The target is a bacterial DUF1573 domain-containing protein, and the sequence used here may be just one domain of it.

Target sequence: MSSSAAGTIYASSNPAVVSVDREGSCTVIGSGLAVITIDNGGVRDFVTFAVDGGNPFQAIDLSDQVAIQRGSLQVESNPRVMRTHHQQVTIKNTTALPLPGPLFLEIFGLPERIITYGGNGRGRYQLTLPRDELSLAPAESVAIDLDFLNQGKAPIEYTAKVYHGRVR

The site combines a patch of strands with neighbouring loops, and the binder is a nanobody, numbered sequentially along its chain rather than by an antibody scheme. All structures and changes in binding are a computer model's predictions, not measurements.

Starting nanobody: QVQLVESGGGLVQAGGSLRLSCAASGYTFDIVFAGWYRQAPGKERELVAGIVLNNDNTYYADSVKGRFTISRDNAKNTVYLQMNSLKPEDTAVYYCAAPSRLKKRQFYWGQGTQVTVSS

Folding the sequences together gives this model.
């Protein structure tokens, strides 16, 4: 019952990380991410591999595989003591393959007087995947709230990227 | 929940120094940033200094740069504000505060400690 000769097709998204033969046997080749597609008569299933090559904290940039949409900035309504701002950011998987979790958002280039205080306090925010913390499915979105203290006059502007990895 | 308790306020002559302490207790994994705020009578509360607890990045209001230093002691879950070259305009109630990382848009506040700088 395991023969692929009649109908099951296996493909690796990155054979330099994980190869797969016509029988479905997988071989780890190098570090990185790979998704194995199992296609039987048009019914597809996926197996995700995250191979870190012995570096447990290696982050892998996935920004070209997502759309990052930034909502409007919302200002906290208590003006006496705090000028806090809040912004929802939505990350959508724009590929036809699952993105292996864990995933995090990193922001860069905040002006000097703007402090981000959510996440790890240094601009990294661990994403919580909706139903399955193993991957972000094709076309699936996840949202996260960013929080800022803005004591100056500069606008809140930053560059954003998405990575496979765990925030430290 | 996190409790913040300030200490170290008092009366000091202009040019003098004070060191404020903010001891954190409870579920301190919930805070990643701590700040000192002050409020003089009839004035709005302002952020004076802040520190990101996992990398020691600091922030200072322009009015205190070069005179005040924020620091922390991880072993004691305590944040300090060293205040040097004090001026009468530094007179205020000083509050320690930290936003919660787990509870959206919530801050923990201490009860405050009075600093009075006499001429």
């Amino acid at each position: 019952m395991s023969s692929s000769a009649a109908g099951t097709i296996y493909a690796s998204s990155n054979p330099a990380v994980v190869s797969v033969d016509r029988e479905g046997s997988c071989t780890v080749i190098g570090s990185g991410l790979a998704v194995i597609t199992i296609d039987n008569g048009g019914v597809r299933d996926f197996v995700t591999f995250a191979v870190d090559g012995g570096n447990p904290f290696q982050a892998i940039d996935l920004s070209d595989q997502v759309a990052i949409q930034r909502g409007s900035l919302q200002v906290e309504s208590n003006p006496r003591v705090m000028r806090t701002h809040h912004q929802q950011v939505t990350i959508k998987n724009t590929t036809a393959l699952p993105l292996p979790g864990p995933l995090f958002l990193e922001i860069f280039g905040l002006p000097e007087r703007i402090i981000t205080y959510g996440g790890n306090g240094r601009g990294r925010y661990q994403l919580t995947l909706p139903r399955d913390e193993l991957s972000l499915a094709p076309a699936e979105s996840v949202a996260i709230d960013l929080d800022f203290l803005n004591q100056g006059k500069a606008p809140i502007e930053y560059t954003a990227k998405v990575y496979h990895g765990r925030v430290r | 929940q996190v409790q913040l308790v300030e200490s170290g306020g008092g009366l000091v002559q202009a040019g003098g120094s004070l060191r404020l302490s903010c001891a954190a207790s409870g579920y301190t994994f919930d805070i990643v940033f701590a700040g000192w705020y002050r409020q003089a009578p009839g004035k709005e509360r302002e952020l004076v200094a802040g520190i990101v607890l996992n990398n020691d990045n600091t922030y200072y209001a322009d009015s205190v740069k070069g005179r005040f230093t924020i620091s922390r002691d991880n072993a004691k879950n305590t944040v300090y504000l060293q205040m040097n070259s004090l001026k009468p305009e530094d007179t205020a109630v000083y509050y320690c505060a930290a936003p919660s990382r787990l509870k959206k848009r919530q801050f923990y506040w201490g009860q405050g400690t009075q600093v009075t700088v006499s001429s």

The strands present T84, H86, I115, D145 and L149, while the loops offer V81, M82 and a glycine-rich stretch from Y117 to R122. Initially CDR2 lies along that stretch, CDR1 sits over I115 and Y117, and CDR3 reaches from M82 to D145. Each mutant is compared with its parent, the best design up to that point.

The first mutant combines F33→P, Y59→F and R105→Y. The binder's F33 rests on target I115, Y117 and L149, its Y59 meets R113, I115 and Q151, and its R105 hydrogen-bonds to H86. By the model, the mutant is less likely to bind, and it is dropped. It has no reliable pose. Losing an aromatic ring, a hydroxyl or a charge could each be responsible.

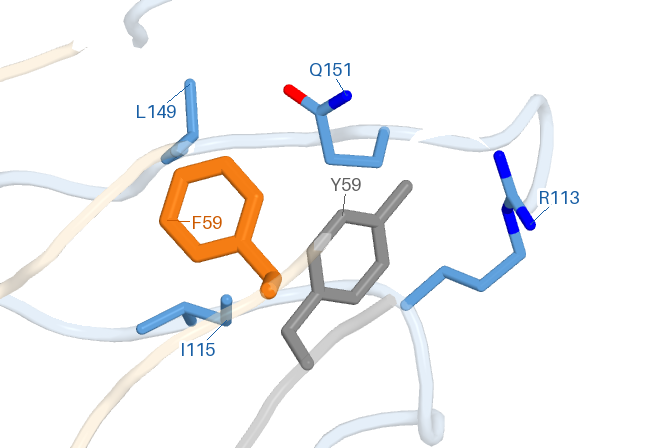
Y59→F near R113, I115, L149 and Q151, with the old side chain gray, the new one orange and target residues blue. These views use one predicted model apiece and draw its polar contacts as dashes; the discussion ignores those that don't recur across predictions.

V32→R changes a CDR1 valine that only grazes target Y117, G119 and G121. The model rates this mutant less likely to bind, so valine stays. No dependable pose emerges, leaving the cause unclear, though arginine's length may be awkward in this parent's arrangement.

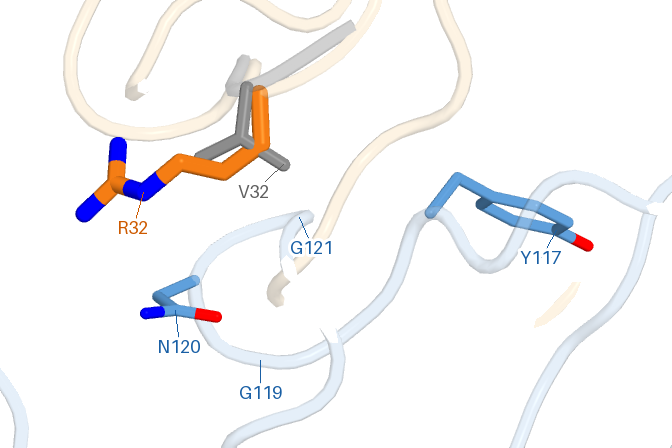
V32→R, overlaid on the parent's pose, beside target Y117, G119, N120 and G121.

Q106→Y alters a CDR3 residue with no lasting target contact. The mutant is about as likely to bind as the parent, by the model, and is not kept. Its placement is uncertain, but indifference is plausible at a position that does little at the interface.

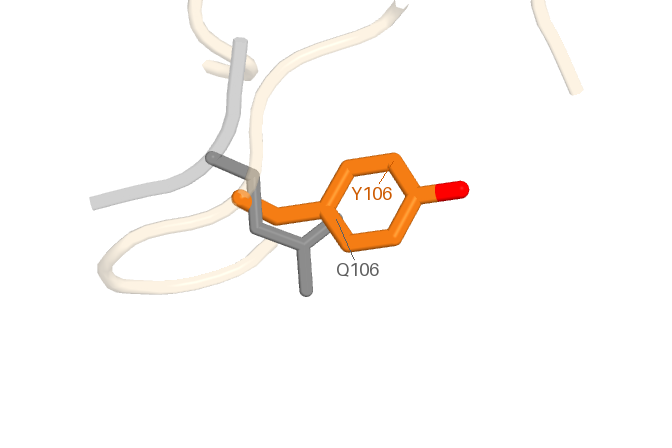
Q106→Y, with no target residue near enough to draw.

V32→W, N55→W and F107→L touch all three CDRs. V32 skims the glycine-rich loop, N55 leans on target R122, and F107 covers M82 and T84. Binding is less likely, by the model, and the parent stands. Two tryptophans may crowd the loop, although there is no trustworthy pose to show it.

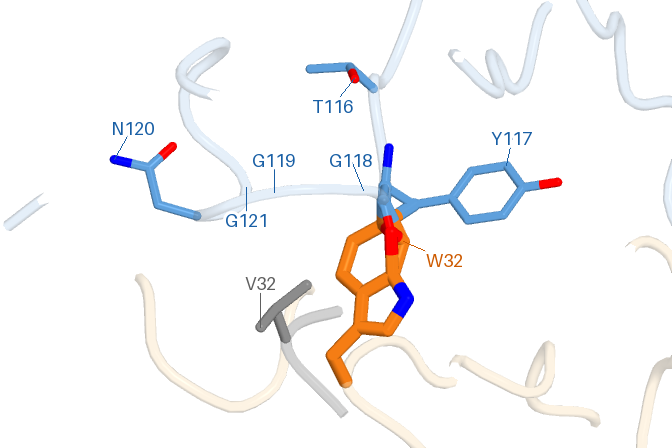
V32→W beside the target stretch from T116 to G121.

Next come N54→W, P99→Y and R105→Q. N54 hydrogen-bonds to the backbone of target N120, P99 sits against Y117, and R105 engages H86. The model finds the combination less likely to bind, and it is discarded. The pose is unresolved; added bulk and the lost arginine are both possible causes.

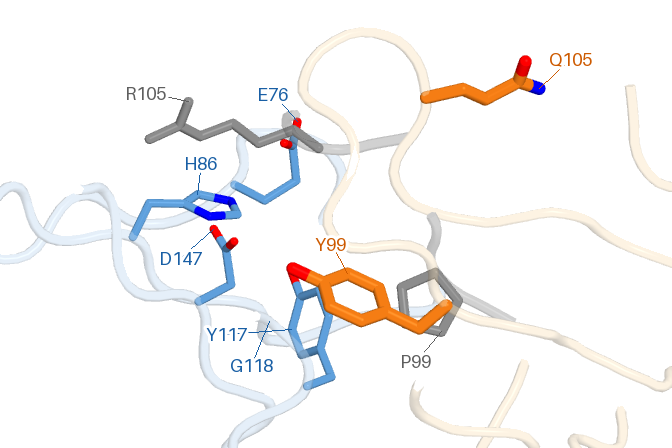
P99→Y and R105→Q, overlaid on the parent's pose, near target E76, H86, Y117 and D147.

P99→K, R101→Y and F107→Y all fall in CDR3, where P99 contacts target Y117, R101 brushes G119, and F107 lies over M82 and T84. This mutant is less likely to bind, by the model, and goes no further. It cannot be placed with confidence, but a charge at 99 may suit these largely nonpolar surroundings poorly.

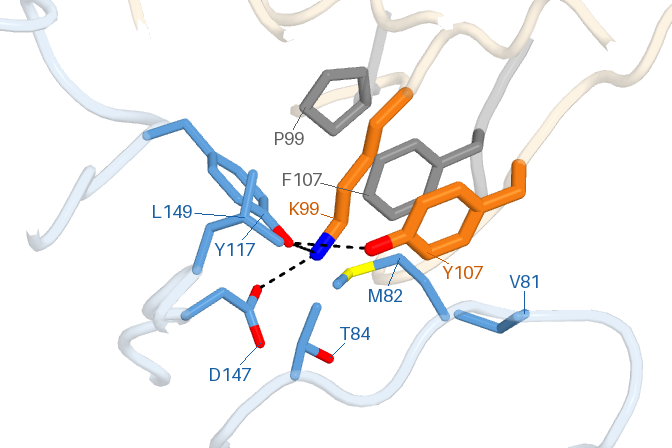
F107→Y and P99→K among target V81, M82, T84, Y117, D147 and L149.

V52→Q, N54→T and R101→S replace the binder residues facing target G121, N120 and G119, respectively. The modelled likelihood of binding hardly moves, and the parent is retained. Even without a firm pose, this suggests some tolerance for modest polar side chains along the loop.

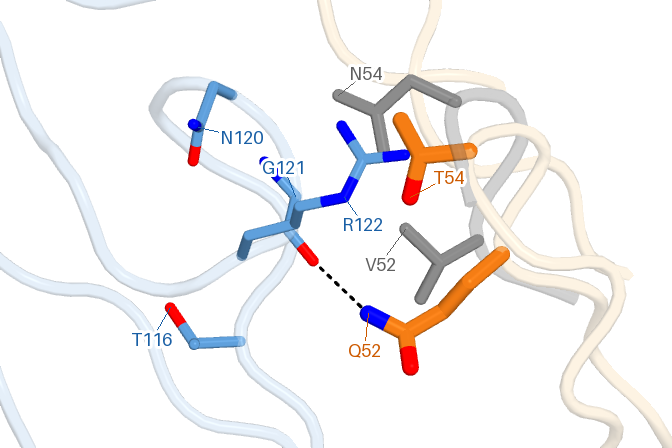
N54→T and V52→Q near target T116, N120, G121 and R122.

V32→G, F33→W and R105→Y remove the valine's light touch on the loop, enlarge the ring lying on target I115, Y117 and L149, and replace the arginine at H86. The model judges the result less likely to bind, so it is set aside. No pose is clear enough to explain why, though once more a decline accompanies the loss of R105.

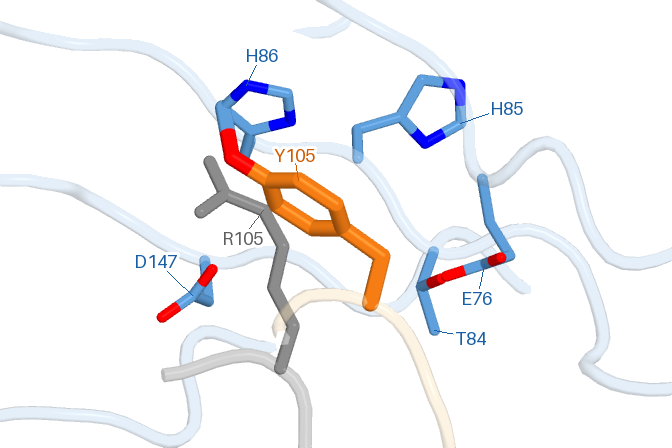
R105→Y near target E76, T84, H86 and D147.

N55→S, P99→L and F107→P change the residues that meet target R122, Y117, and M82 with T84, respectively. By the model, this mutant is more likely to bind, and it becomes the parent. The pose shifts. L99 spans M82, T84 and Y117, P107 keeps M82, and S55 touches G121 and forms a backbone hydrogen bond with R122. The binder's N54 moves its hydrogen bond from the N120 backbone to that of G119, N57 gains one to the G121 backbone, and V52 reaches Y117 as F33 leaves it. Leucine probably fills space vacated by phenylalanine while serine lets CDR2 settle closer, but no single replacement can be credited.

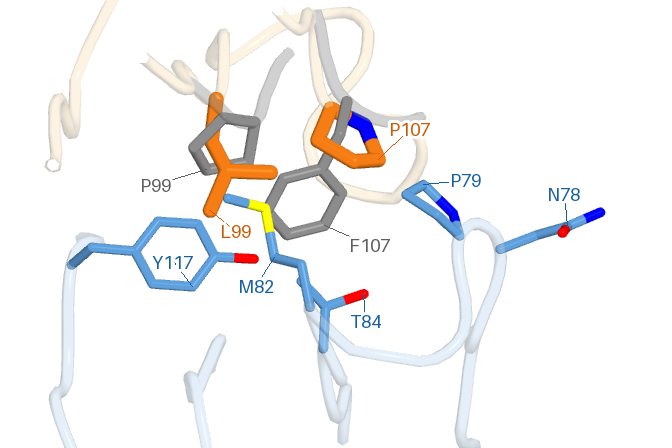
F107→P and P99→L, with the old binder overlaid on the new pose, near target N78, P79, M82, T84 and Y117.

S55→M, Y59→F and R105→Y follow. In this parent S55 nestles against target G121 and R122, Y59 touches I115, and R105 both hydrogen-bonds to H86 and forms a salt bridge with E76. The mutant is far less likely to bind, by the model, and is rejected. No convincing pose remains. Tyrosine cannot supply the salt bridge, and methionine may be too long for a snug spot.

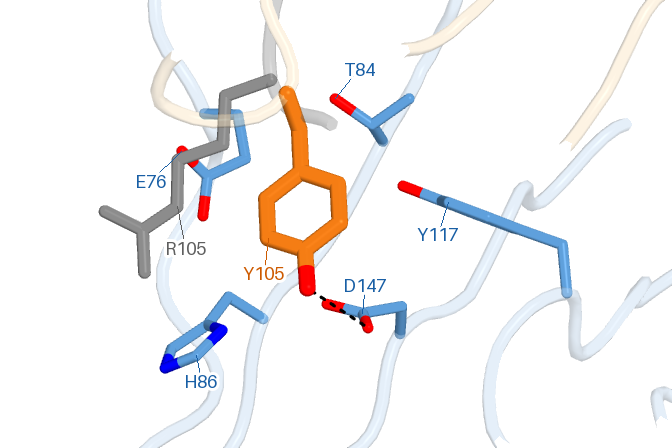
R105→Y beside target E76, T84, H86, Y117 and D147.

V32→R is now made in the current parent, where the valine rests against target Y117. The model considers it more likely to bind, and it is carried forward. R32 keeps the Y117 contact and F33 regains its own, although hydrogen bonds from N57 to G121 and from K104 to Y117 disappear. Arginine's long chain and flat charged tip can suit an aromatic ring. Since the same replacement hurt the starting design, its benefit probably depends on the shifted pose.

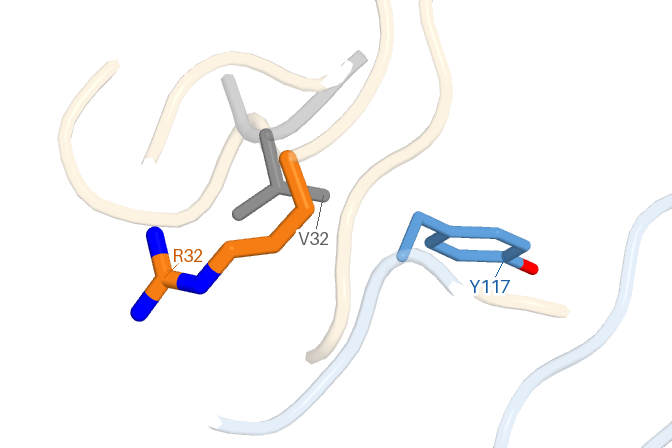
V32→R next to target Y117.

S55→N, N57→H and Y59→F are confined to CDR2. S55 hydrogen-bonds to the backbone of target G121 and touches R122, N57 just reaches both, and Y59 lies on I115. Binding becomes less likely, by the model, and the parent is unchanged. N55 turns to N120, H57 takes over the contacts with G121 and R122, and F59 stays on I115. Elsewhere R32 loses Y117, N54 loses N120, and the binder's D62 gives up a salt bridge with R113 while nearing the like-charged E112. The larger side chains may push CDR2 out of register.

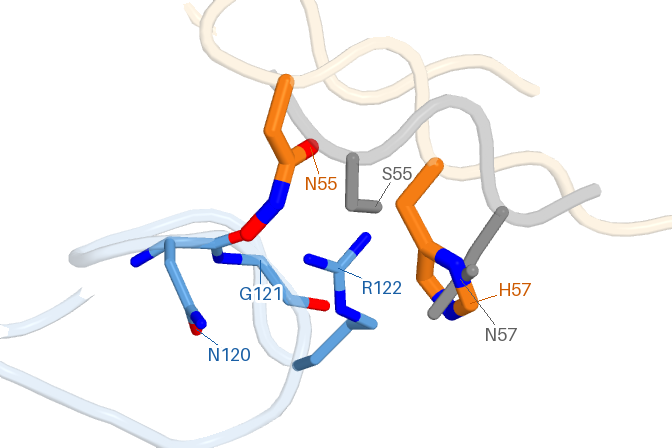
S55→N and N57→H along target N120, G121 and R122.

S55→L, R101→N and P107→V replace the serine bonded to target G121, an arginine at the fringe of D147, and the proline against S77 and M82. The model scores this mutant as less likely to bind, and it is left behind. L55 touches N120 and R122 without the hydrogen bond, N101 makes no stable contact, V107 keeps only M82, and V52 loses G121. New contacts, from R32 to the Y117 backbone and from L102 to D145, apparently do not compensate.

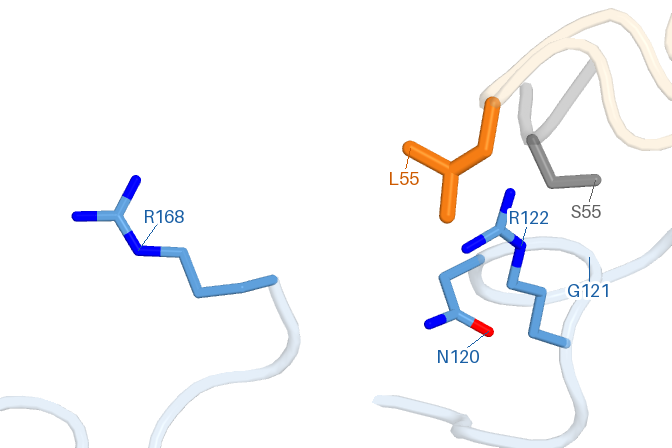
S55→L near target N120, G121, R122 and R168.

V52→N, L99→P and K104→I come next. V52 sits on target Y117 and G121, L99 contacts M82, T84, Y117 and L149, and K104 scarcely reaches E76. By the model, the mutant is far less likely to bind, and it is abandoned. It has no settled pose. With F107 already gone, proline at 99 probably leaves the nonpolar patch underfilled, though the other replacements may contribute.

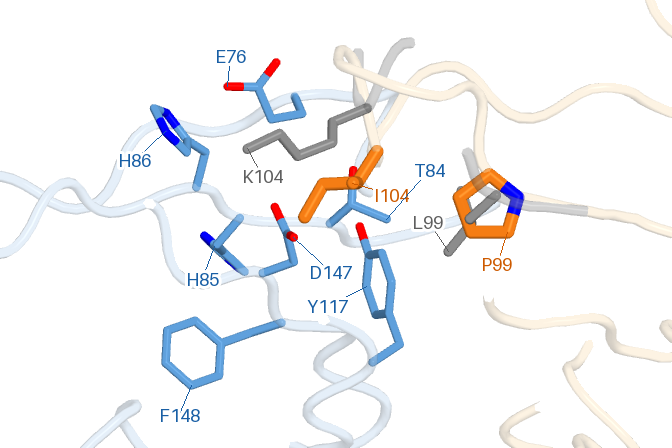
L99→P and K104→I, overlaid on the parent's pose, near target E76, T84, H86, Y117 and D147.

N54→A, S100→T and K104→P change an asparagine that touches target N120 and hydrogen-bonds to the G119 backbone, a serine without regular contacts, and the lysine at the edge of E76. This mutant is more likely to bind, by the model, and replaces the parent. A54 still touches N120, neither T100 nor P104 holds a contact, and R105 gains a salt bridge with D145. The new residues' own contacts do not explain the gain; proline may stiffen CDR3 in a shape that aims R105 at the target's acidic residues.

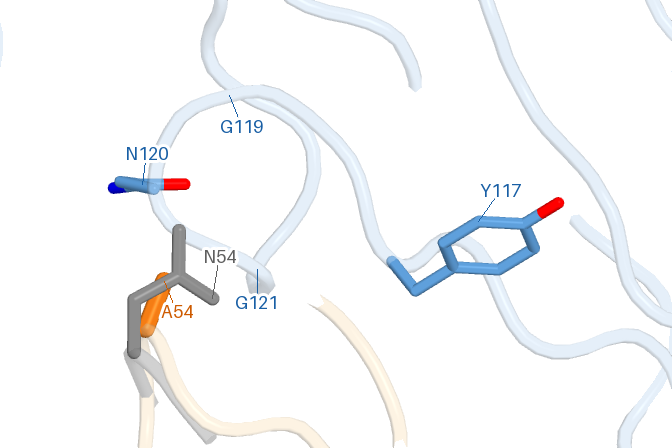
N54→A beside target Y117, G119, N120 and G121.

That mutant is the best design overall, carrying V32→R, N54→A, N55→S, P99→L, S100→T, K104→P and F107→P. By the model it is far more likely to bind than the starting nanobody, although confidence in its interface is only moderate.

Final nanobody: QVQLVESGGGLVQAGGSLRLSCAASGYTFDIRFAGWYRQAPGKERELVAGIVLASDNTYYADSVKGRFTISRDNAKNTVYLQMNSLKPEDTAVYYCAALTRLKPRQPYWGQGTQVTVSS

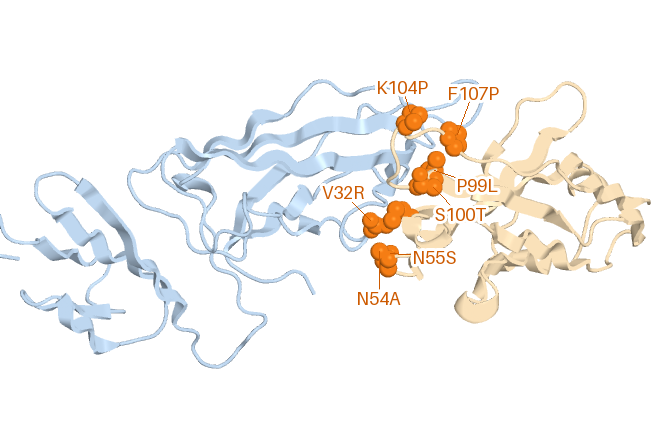
The final complex, with the target pale blue, the binder pale orange and side chains that differ from the start as orange spheres.

The predictions favor a binder that covers target M82, T84, Y117 and L149 with mostly nonpolar side chains. Leucine at binder position 99, paired with a compact proline at 107, serves here, while F33, V52 and R32 surround Y117, the arginine helping only after the pose shifts. Framework Y37 and W109 add cover around M82, and Y59 rests on I115. Along target N120 to R122, the model prefers small residues such as A54 and S55. Near H86, E76, D145 and D147 it favors positive charge, with R105 touching all four and K103 pairing with D145.

The predictions argue against bulk at 54 and 55, proline at both 99 and 107, and removing R105 or the Y59 hydroxyl. Each of these appears only alongside other replacements, so the individual costs remain inferences.